A binder for this site on the streptococcal XerD-like tyrosine recombinase has to cover exposed hydrophobic side chains on a set of strands and an adjoining loop, while accommodating the charged and polar groups around them. Shielding the nonpolar surface from water is favorable, but burying a charge without a partner is costly.

Target sequence: MITFISKFLASKSLTLNSQKSYLYDLQQFAEIIGEEVTPNKLKLYEQSLADLKVSAKKRKISAVNQFLFFLYENEVLDRFYKIKNKEKLPLLTPAYQEVDLSVLYRKIGDSKGQLIALLIVELGLSPSEIIQLKWENIALEFQVLTIVNEKVMRILEIPQLLLPYLEGEHKAVYLFDNKGEAYSRQWLFQKLNYYLASVDLSQMTAQKLREQYIIKEKNKGTAILDLTRKLGLKSPVTLEKYFKN

Starting binder sequence: STSEERRERADKVFLARLQQMLAKATRKLAEEKAAGSPSQLKIETYTRHIGAAIEEIGETLERLARYQ

Computed backbone of the complex, before any changes:
């Protein structure tokens, strides 16, 4: 168990301070769990956190759940064990409301940043998926596109209102083509953030736009498992907070 | 409900598009395999697209069955 902590930390792009925090939390977890993860040992670990402030407890549980998912993903565990955080921080309003994003549609073909924003809010694509999207994966004649993520493919319907943004001649390899290669995620964030600022949405981020996609799909009545597949997620766990009443 | 009826209509359209995509990918795979100098990369790509289309057709048929 403890031998996988360094592999887990190497799999994440963490600052030095974040690495130290995760390492401390996961070493403490491994000390309590020992050789084998069981429901009873996970309960004992959770109980060991009882004297912590709510925010510190949540941070530690989050780190442990990410590690448990890593162990499941790498077949060290035969199932995804998750410590459920029974304490919630008070929320004064429903945290998950649709915001007015109509400005994103005011001018067809405005910028690369506009198209990036629309791909997130309409299709729920991640930054990595967007920079890797190739024109060969966009089948306008069938109004579908194919997303490749870790050798797994999923097919998404292209919403009618997106079609004008994708029409035209396409001689490049990538939708966002850097001389035959994909751009970096940093390039994507720069283009997105510049565009969002230009339309008075500086508070929006790629993550918040993806949350808007999730909220809209939930409000349309999309089942959580169907939305899990649309997002290319391996489990509905990260979506559960949006489907709670 | 009206929302469920809209989802059902959308899934019927999506199913038809998936079937057309599957048919095209199947033809493209056969053409590439018969080519004078077949590209293994294209063969692998079309094969993956066919598999993805079949899986998504199955999922869409299951949703359509639930709307009854």
């Amino acid at each position: 168990m403890i031998t996988f902590i360094s592999k887990f930390l190497a799999s994440k792009s963490l600052t030095l301070n974040s690495q130290k925090s995760y390492l401390y939390d996961l070493q403490q977890f491994a000390e309590i769990i020992g050789e084998e993860v069981t429901p009873n040992k996970l309960k004992l670990y959770e109980q060991s956190l009882a004297d912590l402030k709510v925010s510190a407890k949540k941070r530690k549980i989050s780190a442990v759940n990410q590690f448990l998912f890593f162990l499941y993903e790498n077949e060290v565990l035969d199932r995804f064990y998750k410590i459920k955080n029974k304490e919630k921080l008070p929320l004064l309003t429903p945290a998950y409301q649709e915001v007015d994003l109509s400005v994103l549609y005011r001018k067809i073909g405005d910028s690369k940043g506009q198209l990036i924003a629309l791909l997130i809010v309409e299709l729920g694509l991640s930054p990595s998926e967007i920079i890797q999207l190739k024109w060969e994966n966009i089948a306008l004649e069938f109004q579908v596109l194919t997303i490749v993520n870790e050798k797994v493919m999923r097919i998404l319907e292209i919403p009618q209102l997106l079609l004008p943004y994708l029409e035209g001649e396409h001689k490049a390899v990538y939708l966002f083509d850097n001389k035959g290669e994909a751009y970096s995620r940093q390039w994507l964030f720069q283009k997105l953030n510049y565009y969002l600022a230009s339309v008075d949405l500086s508070q929006m981020t790629a993550q918040k736009l993806r949350e808007q996609y999730i909220i809209k799909e939930k409000n349309k009545g999309t089942a959580i498992l169907d939305l899990t597949r649309k997002l290319g997620l391996k489990s509905p766990v990260t979506l559960e907070k949006y489907f709670k009443n | 409900s009206t929302s469920e009826e809209r989802r059902e209509r959308a899934d019927k359209v999506f199913l038809a598009r998936l079937q057309q995509m599957l048919a095209k990918a199947t033809r493209k795979l056969a053409e590439e395999k018969a080519a004078g100098s077949p590209s293994q990369l294209k063969i692998e790509t079309y094969t993956r697209h066919i598999g993805a289309a079949i899986e998504e057709i199955g999922e869409t048929l299951e949703r359509l069955a639930r709307y009854q």

All structures and outcomes here are computed predictions, and none has been tested experimentally. The 68-residue binder meets the site with two helices, and every residue numbered above 68 belongs to the target. Each mutant is made from the best design so far, the incumbent, and compared with it.

## Q20N/K24H

In the binder's first helix, Gln20 and Lys24 both rest against target Phe142, and Lys24 also forms a salt bridge with Glu141. The Q20N/K24H mutant is predicted to bind far more tightly than the starting design and becomes the incumbent.

Asn20 and His24 keep the Phe142 contacts, although the salt bridge is gone. Elsewhere, binder Glu56 gains a hydrogen bond to the Ile155 backbone, Arg17 settles against Glu157, and His49 leaves Met153. The shorter side chains may fit better around Phe142, but neither replacement can be credited alone.

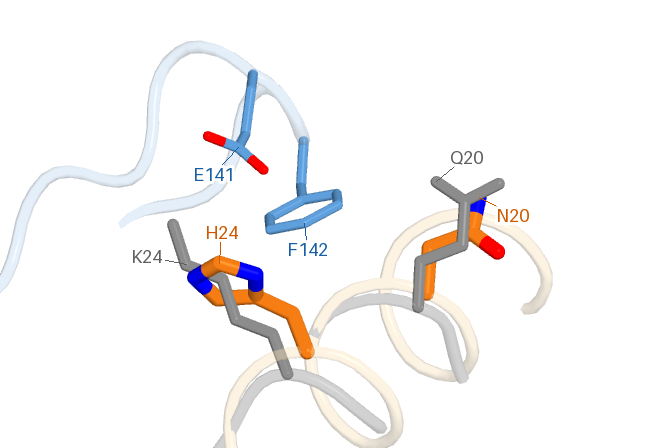
Q20N and K24H beside target Glu141 and Phe142, with old side chains in gray, new ones in orange and target residues in blue. Here and below, any dashes link polar atoms that lie close in one sampled model; the text goes by what most predictions agree on, which may be fewer bonds.

## S3E/R66S

Binder Ser3 hydrogen-bonds to the backbone of target Lys220, and Arg66 pairs with Asp226. Where S3E/R66S is made, predicted affinity falls sharply, and the incumbent stays.

Glu3 only grazes Lys220, and Ser66 has no lasting contact. Binder Arg63 takes up a salt bridge with Asp226, but Glu59 comes close to that same negative charge, Glu56 loses Ile155, and His49 loses a hydrogen bond to Asn137. Repulsion and lost hydrogen bonds plausibly both contribute.

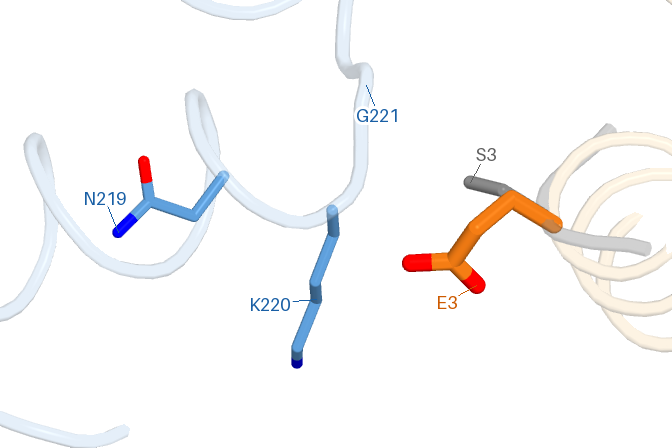
S3E with target Asn219, Lys220 and Gly221.

## S3P/R7M

Binder Ser3 and Arg7 both hydrogen-bond to the Lys220 backbone, and Arg7 also lies against Gly221. The modelled interface of S3P/R7M is likely better than the incumbent's, and both replacements are carried forward.

Pro3 only brushes Lys220, while Met7 keeps the Gly221 contact. Both hydrogen bonds thus appear dispensable, though the contacts do not explain the gain.

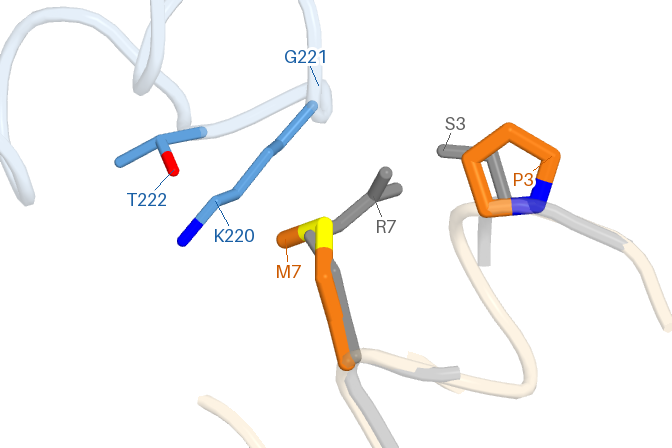
S3P and R7M with target Lys220, Gly221 and Thr222.

## M7Y/E55K

Binder Met7 covers Gly221, and Glu55, in the second helix, forms a salt bridge with Arg229. The M7Y/E55K mutant is predicted to bind far less tightly than the incumbent and is set aside.

No reliable bound arrangement emerges. Lys55 would put a positive charge near Arg229, and the rigid tyrosine ring may suit the Gly221 loop less well than flexible methionine. Either could account for the loss.

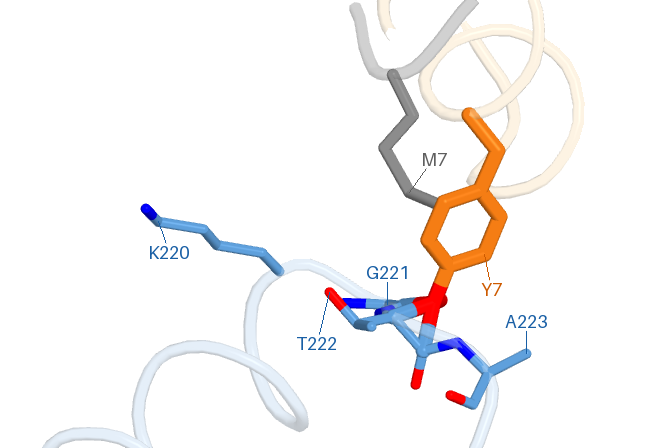
M7Y with target residues Lys220 to Ala223.

## A52G/E56D

Binder Ala52 sits against Met153 and Ile155. Glu56 touches Ile155, hydrogen-bonds to its backbone and pairs with Arg229. With A52G/E56D, computed affinity drops steeply, and neither replacement is kept.

The binder's placement becomes uncertain. Glycine removes a packing methyl group and tends to destabilize helices, while aspartate may be too short to reach both partners of Glu56.

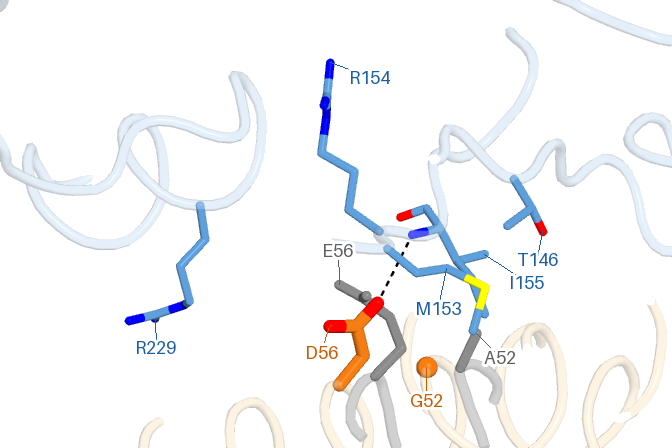
A52G and E56D with target Thr146, Met153, Arg154, Ile155 and Arg229.

## H49S/R63N

Binder His49 hydrogen-bonds to Asn137, and Arg63 lies against Asp226. The predicted interface of H49S/R63N is likely much worse than that of the incumbent, which stands.

The mutant has no dependable position on the target. Both new side chains are shorter and may fall short of their partners, but their effects cannot be separated.

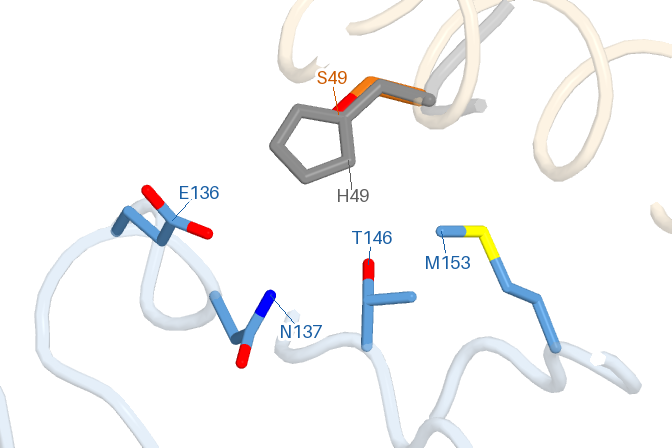
H49S with target Glu136, Asn137, Thr146 and Met153.

## R17V/L18A

Binder Arg17 lies across Phe142, Gln143 and Glu157, with a hydrogen bond to Gln143 and a salt bridge to Glu157. Leu18 contacts Ile155. The R17V/L18A mutant is expected to bind far more weakly than the incumbent and is dropped.

Its contacts cannot be assigned with confidence. Valine cannot reproduce the polar bonds of arginine, and alanine would cover less of Ile155, so two kinds of interaction are probably lost together.

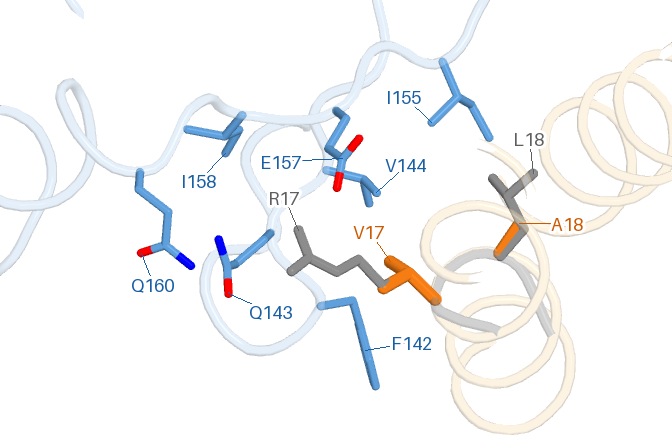
R17V and L18A, laid onto the earlier design's pose, near target Phe142, Gln143, Val144, Ile155 and Glu157.

## A10K/F14K

Binder Ala10 has no persistent target contact, whereas Phe14 nestles against Val144, Ile155, Leu156 and Glu157. Where A10K/F14K is made, modelled affinity declines greatly, leaving the incumbent unchanged.

No well-defined complex results. Placing a charged lysine on the largely nonpolar patch under Phe14 is a likely cause, although Lys10 may contribute.

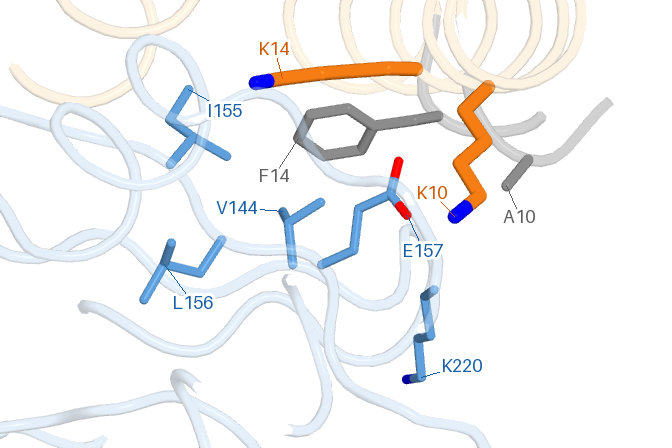
A10K and F14K with target Val144, Ile155, Leu156, Glu157 and Lys220.

## R48L

Binder Arg48 forms a salt bridge with Glu136 and leans on Met153. The computed interface of R48L is likely better than the incumbent's, and this mutant takes its place.

Leu48 retains the Met153 contact, and binder Thr45 now touches and hydrogen-bonds to Glu136. Leucine probably makes a better nonpolar neighbor for methionine, while Glu136 still has a polar partner.

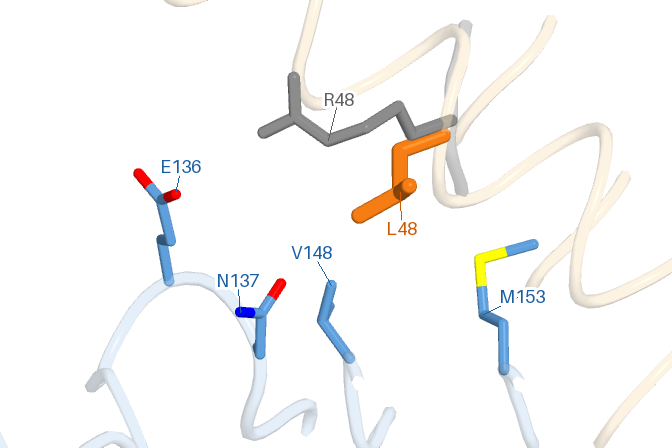
R48L with target Glu136, Asn137, Val148 and Met153.

## H24F/R66Y

Binder His24 contacts Phe142, and Arg66 pairs with Asp226. The H24F/R66Y mutant is predicted to bind much less tightly than the incumbent and is not retained.

Its binding mode is unresolved. Tyrosine cannot supply the salt bridge, and phenylalanine is larger than histidine and lacks its polar nitrogens, so either position may be responsible.

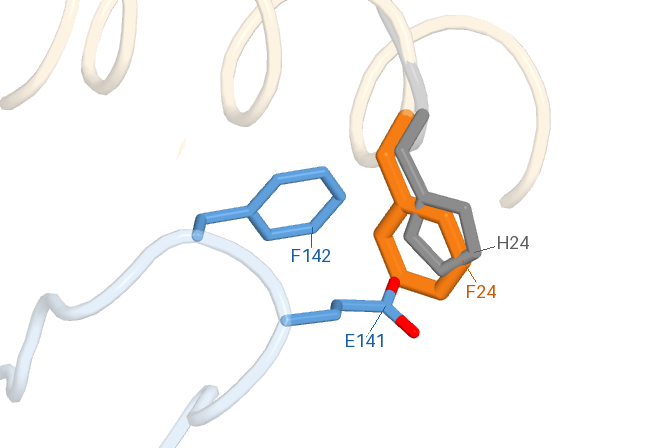
H24F with target Glu141 and Phe142.

## F14R

In the incumbent, Phe14 covers target Val144, Ile155 and Glu157. With F14R, predicted affinity falls a long way, so phenylalanine stays.

The mutant cannot be placed reliably, even though arginine could in principle pair with Glu157. This single replacement agrees with the earlier lysine mutant in suggesting that the patch needs hydrophobic cover more than a complementary charge.

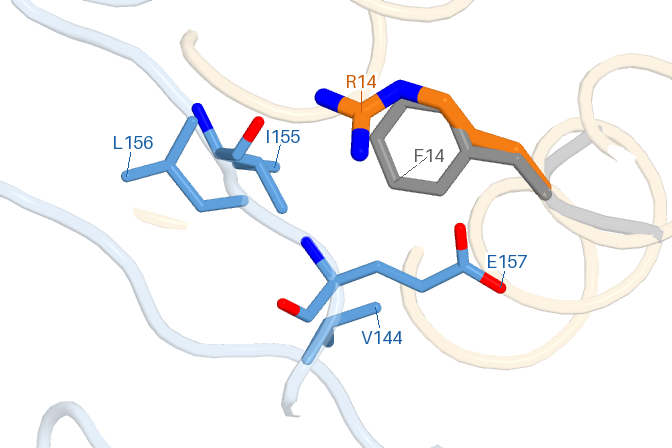
F14R, laid onto the earlier design's pose, with target Val144, Ile155, Leu156 and Glu157.

## P3Q/M21N

Binder Pro3 lies at the fringe of the site by Lys220, while Met21 spans Phe142 and Ile155. The modelled interface of P3Q/M21N is likely far worse than the incumbent's, and the pair is discarded.

The binder shifts, and neither new residue holds a steady contact. Given how little Pro3 touches, the likelier cause is the exchange of a long nonpolar side chain for a short polar one at position 21, though this is not isolated.

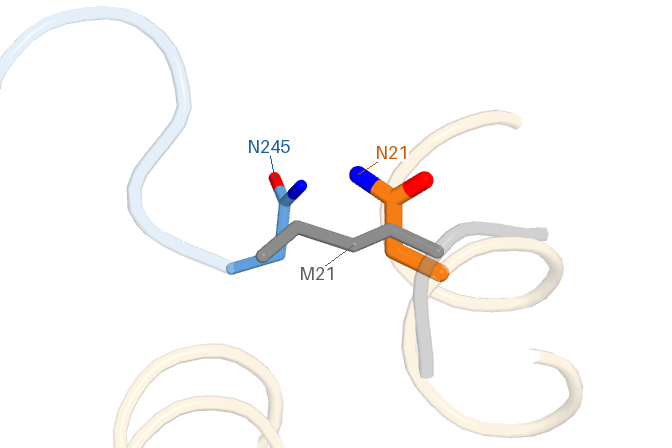
M21N, with the old binder laid onto the new pose, and target Asn245.

## N20L/E55D

Binder Asn20 touches Phe142, and Glu55 pairs with Arg229. The N20L/E55D mutant is predicted to bind about as tightly as the incumbent, which is retained.

Leu20 still meets Phe142, but Asp55 scarcely reaches Arg229. Both positions may be tolerant, or a gain at one may offset a loss at the other.

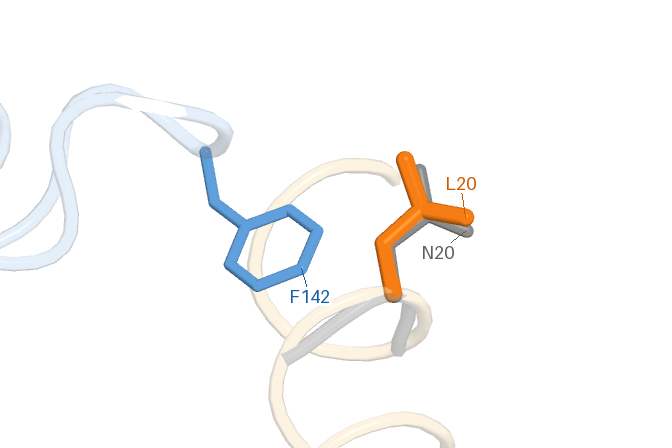
N20L with target Phe142.

## R17E/H49Y

Binder Arg17 engages Phe142, Gln143 and Glu157, and His49 hydrogen-bonds to Asn137. Where R17E/H49Y is made, computed affinity drops sharply, and the incumbent holds.

No trustworthy arrangement is found. Glu17 would probably repel Glu157, and the longer tyrosine may not preserve the bond to Asn137.

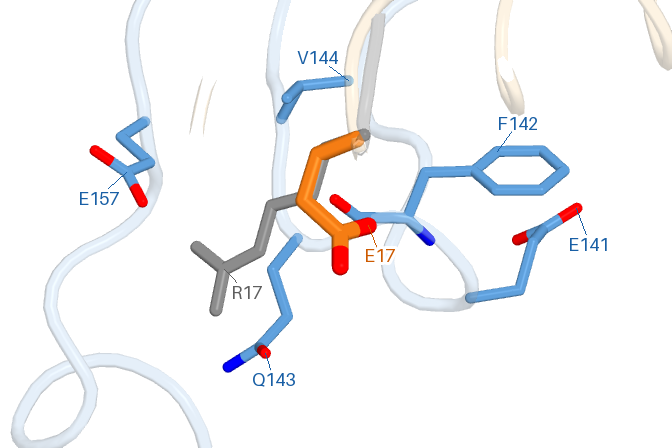
R17E, laid onto the earlier design's pose, with target Glu141 to Val144 and Glu157.

## L48A/A52W

Binder Leu48 and Ala52 both contact Met153, and Ala52 also meets Ile155. The predicted interface of L48A/A52W is likely much poorer than the incumbent's, so neither replacement is adopted.

Ala48 still touches Met153, and Trp52 reaches Val144 and Ile155, but the binder moves. Phe14 loses those same two residues, and Met7 leaves Gly221. The bulky indole appears to displace existing packing, although the smaller Ala48 may also matter.

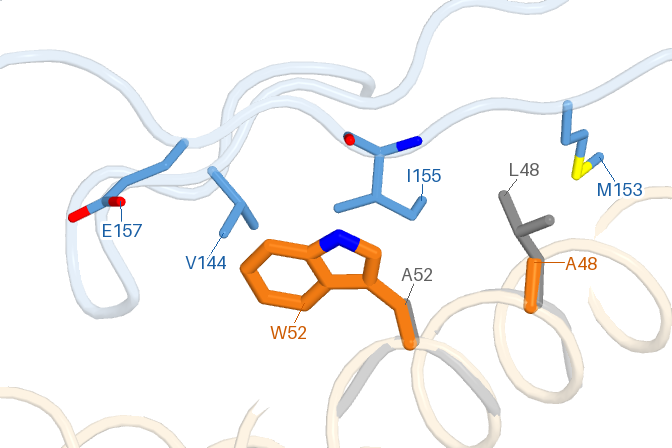
L48A and A52W, with the old binder laid onto the new pose, near target Val144, Met153, Ile155 and Glu157.

## E56Q/R66S

Binder Glu56 links the Ile155 backbone and Arg229, while Arg66 pairs with Asp226. The E56Q/R66S mutant is expected to bind less tightly than the incumbent and is not kept.

Gln56 preserves the backbone hydrogen bond and still touches Arg229, but Ser66 makes no stable contact, and both salt bridges disappear. Binder Thr45 also loses Glu136, and Phe14 loses Val144. Weaker charge pairing with the target helix is a plausible cause.

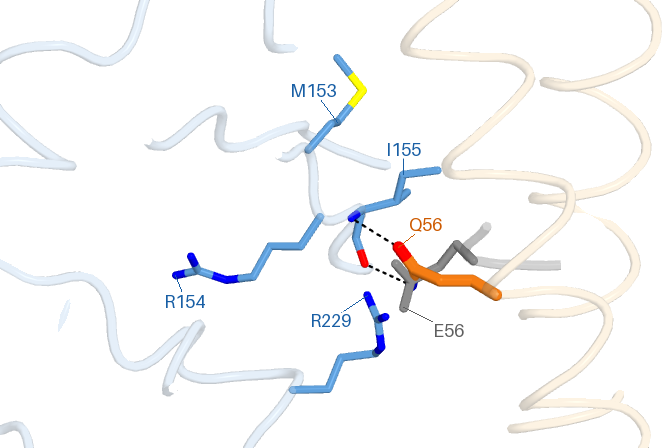
E56Q with target Met153, Arg154, Ile155 and Arg229.

## A53V

Binder Ala53 makes only marginal contact with Ile155. With A53V, modelled affinity falls steeply, and alanine is retained.

The bound position becomes uncertain, which so slight a contact does not explain. Branched valine may crowd the interface or disturb the binder's own helices.

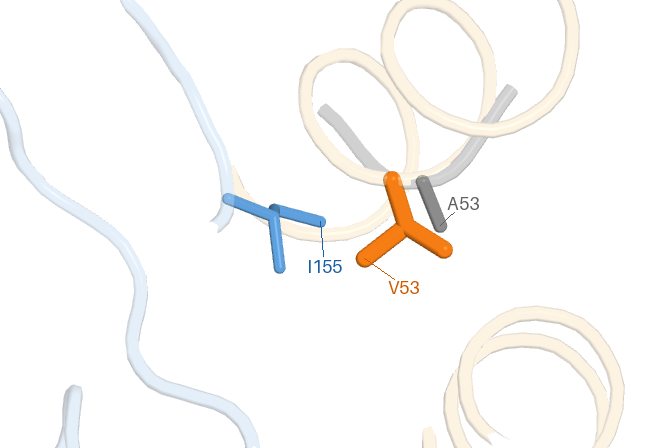
A53V, laid onto the earlier design's pose, with target Ile155.

## H24Y

Binder His24 rests on Phe142. The computed interface of H24Y is likely far worse than the incumbent's, and histidine stays.

Tyr24 still contacts Phe142, and the only bond lost is between binder Thr45 and Glu136, which hardly accounts for so large a decline. Together with the H24F/R66Y mutant, this suggests that larger aromatic rings suit position 24 poorly.

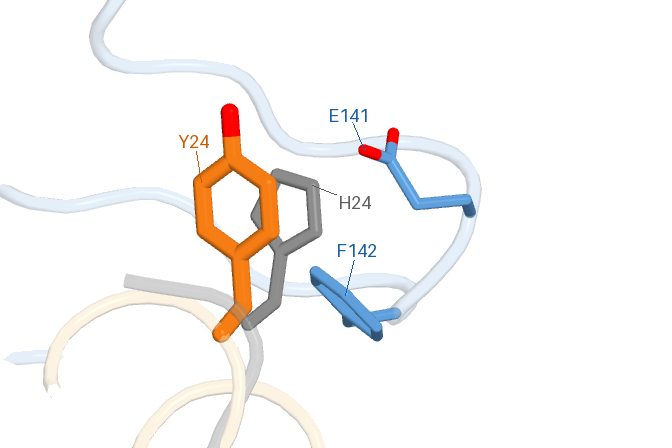
H24Y with target Glu141 and Phe142.

## The best design and what the target favors

The best design carries S3P/R7M/Q20N/K24H/R48L. Its interface is modelled with confidence, and it is predicted to bind far more tightly than the starting design.

Final binder sequence: STPEERMERADKVFLARLQNMLAHATRKLAEEKAAGSPSQLKIETYTLHIGAAIEEIGETLERLARYQ

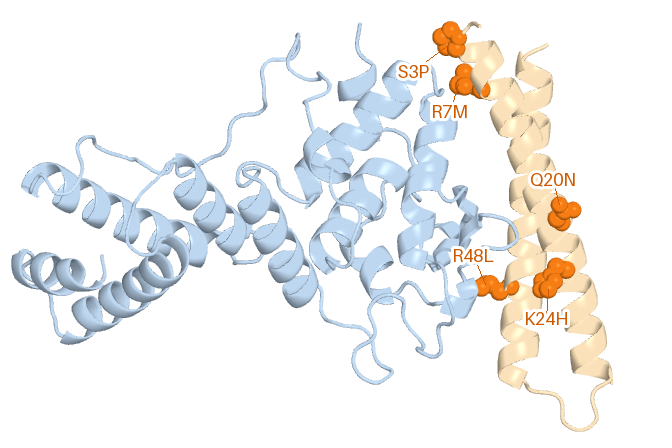
The whole final complex, with the target in pale blue, the binder in pale orange and side chains that differ from the start as orange spheres.

The predictions favor hydrophobic cover for target Phe142, Val144, Met153 and Ile155, supplied by binder Phe14, Leu18, Met21 and Leu48, with small alanines at positions 52 and 53. Single replacements support the choices at 14, 48 and 53, as well as histidine over tyrosine at 24. The other preferences are inferred from contacts and paired replacements.

Around this core, they favor polar groups matched to the target: binder Arg17 for Gln143 and Glu157, Thr45 for Glu136, His49 for Asn137, Glu56 for Arg229 and the Ile155 backbone, and Arg63 and Arg66 near Asp226. Positions 20 and 55 appear to allow some variation, and with Pro3 and Met7 the hydrogen bonds to Lys220 are not needed.

The predictions disfavor positive charge at position 14, extra bulk at 24, 52 or 53, a short polar residue at 21, charge reversal at 17 or 55, and shortening of the side chains that reach Asn137, Asp226 or the Ile155 backbone.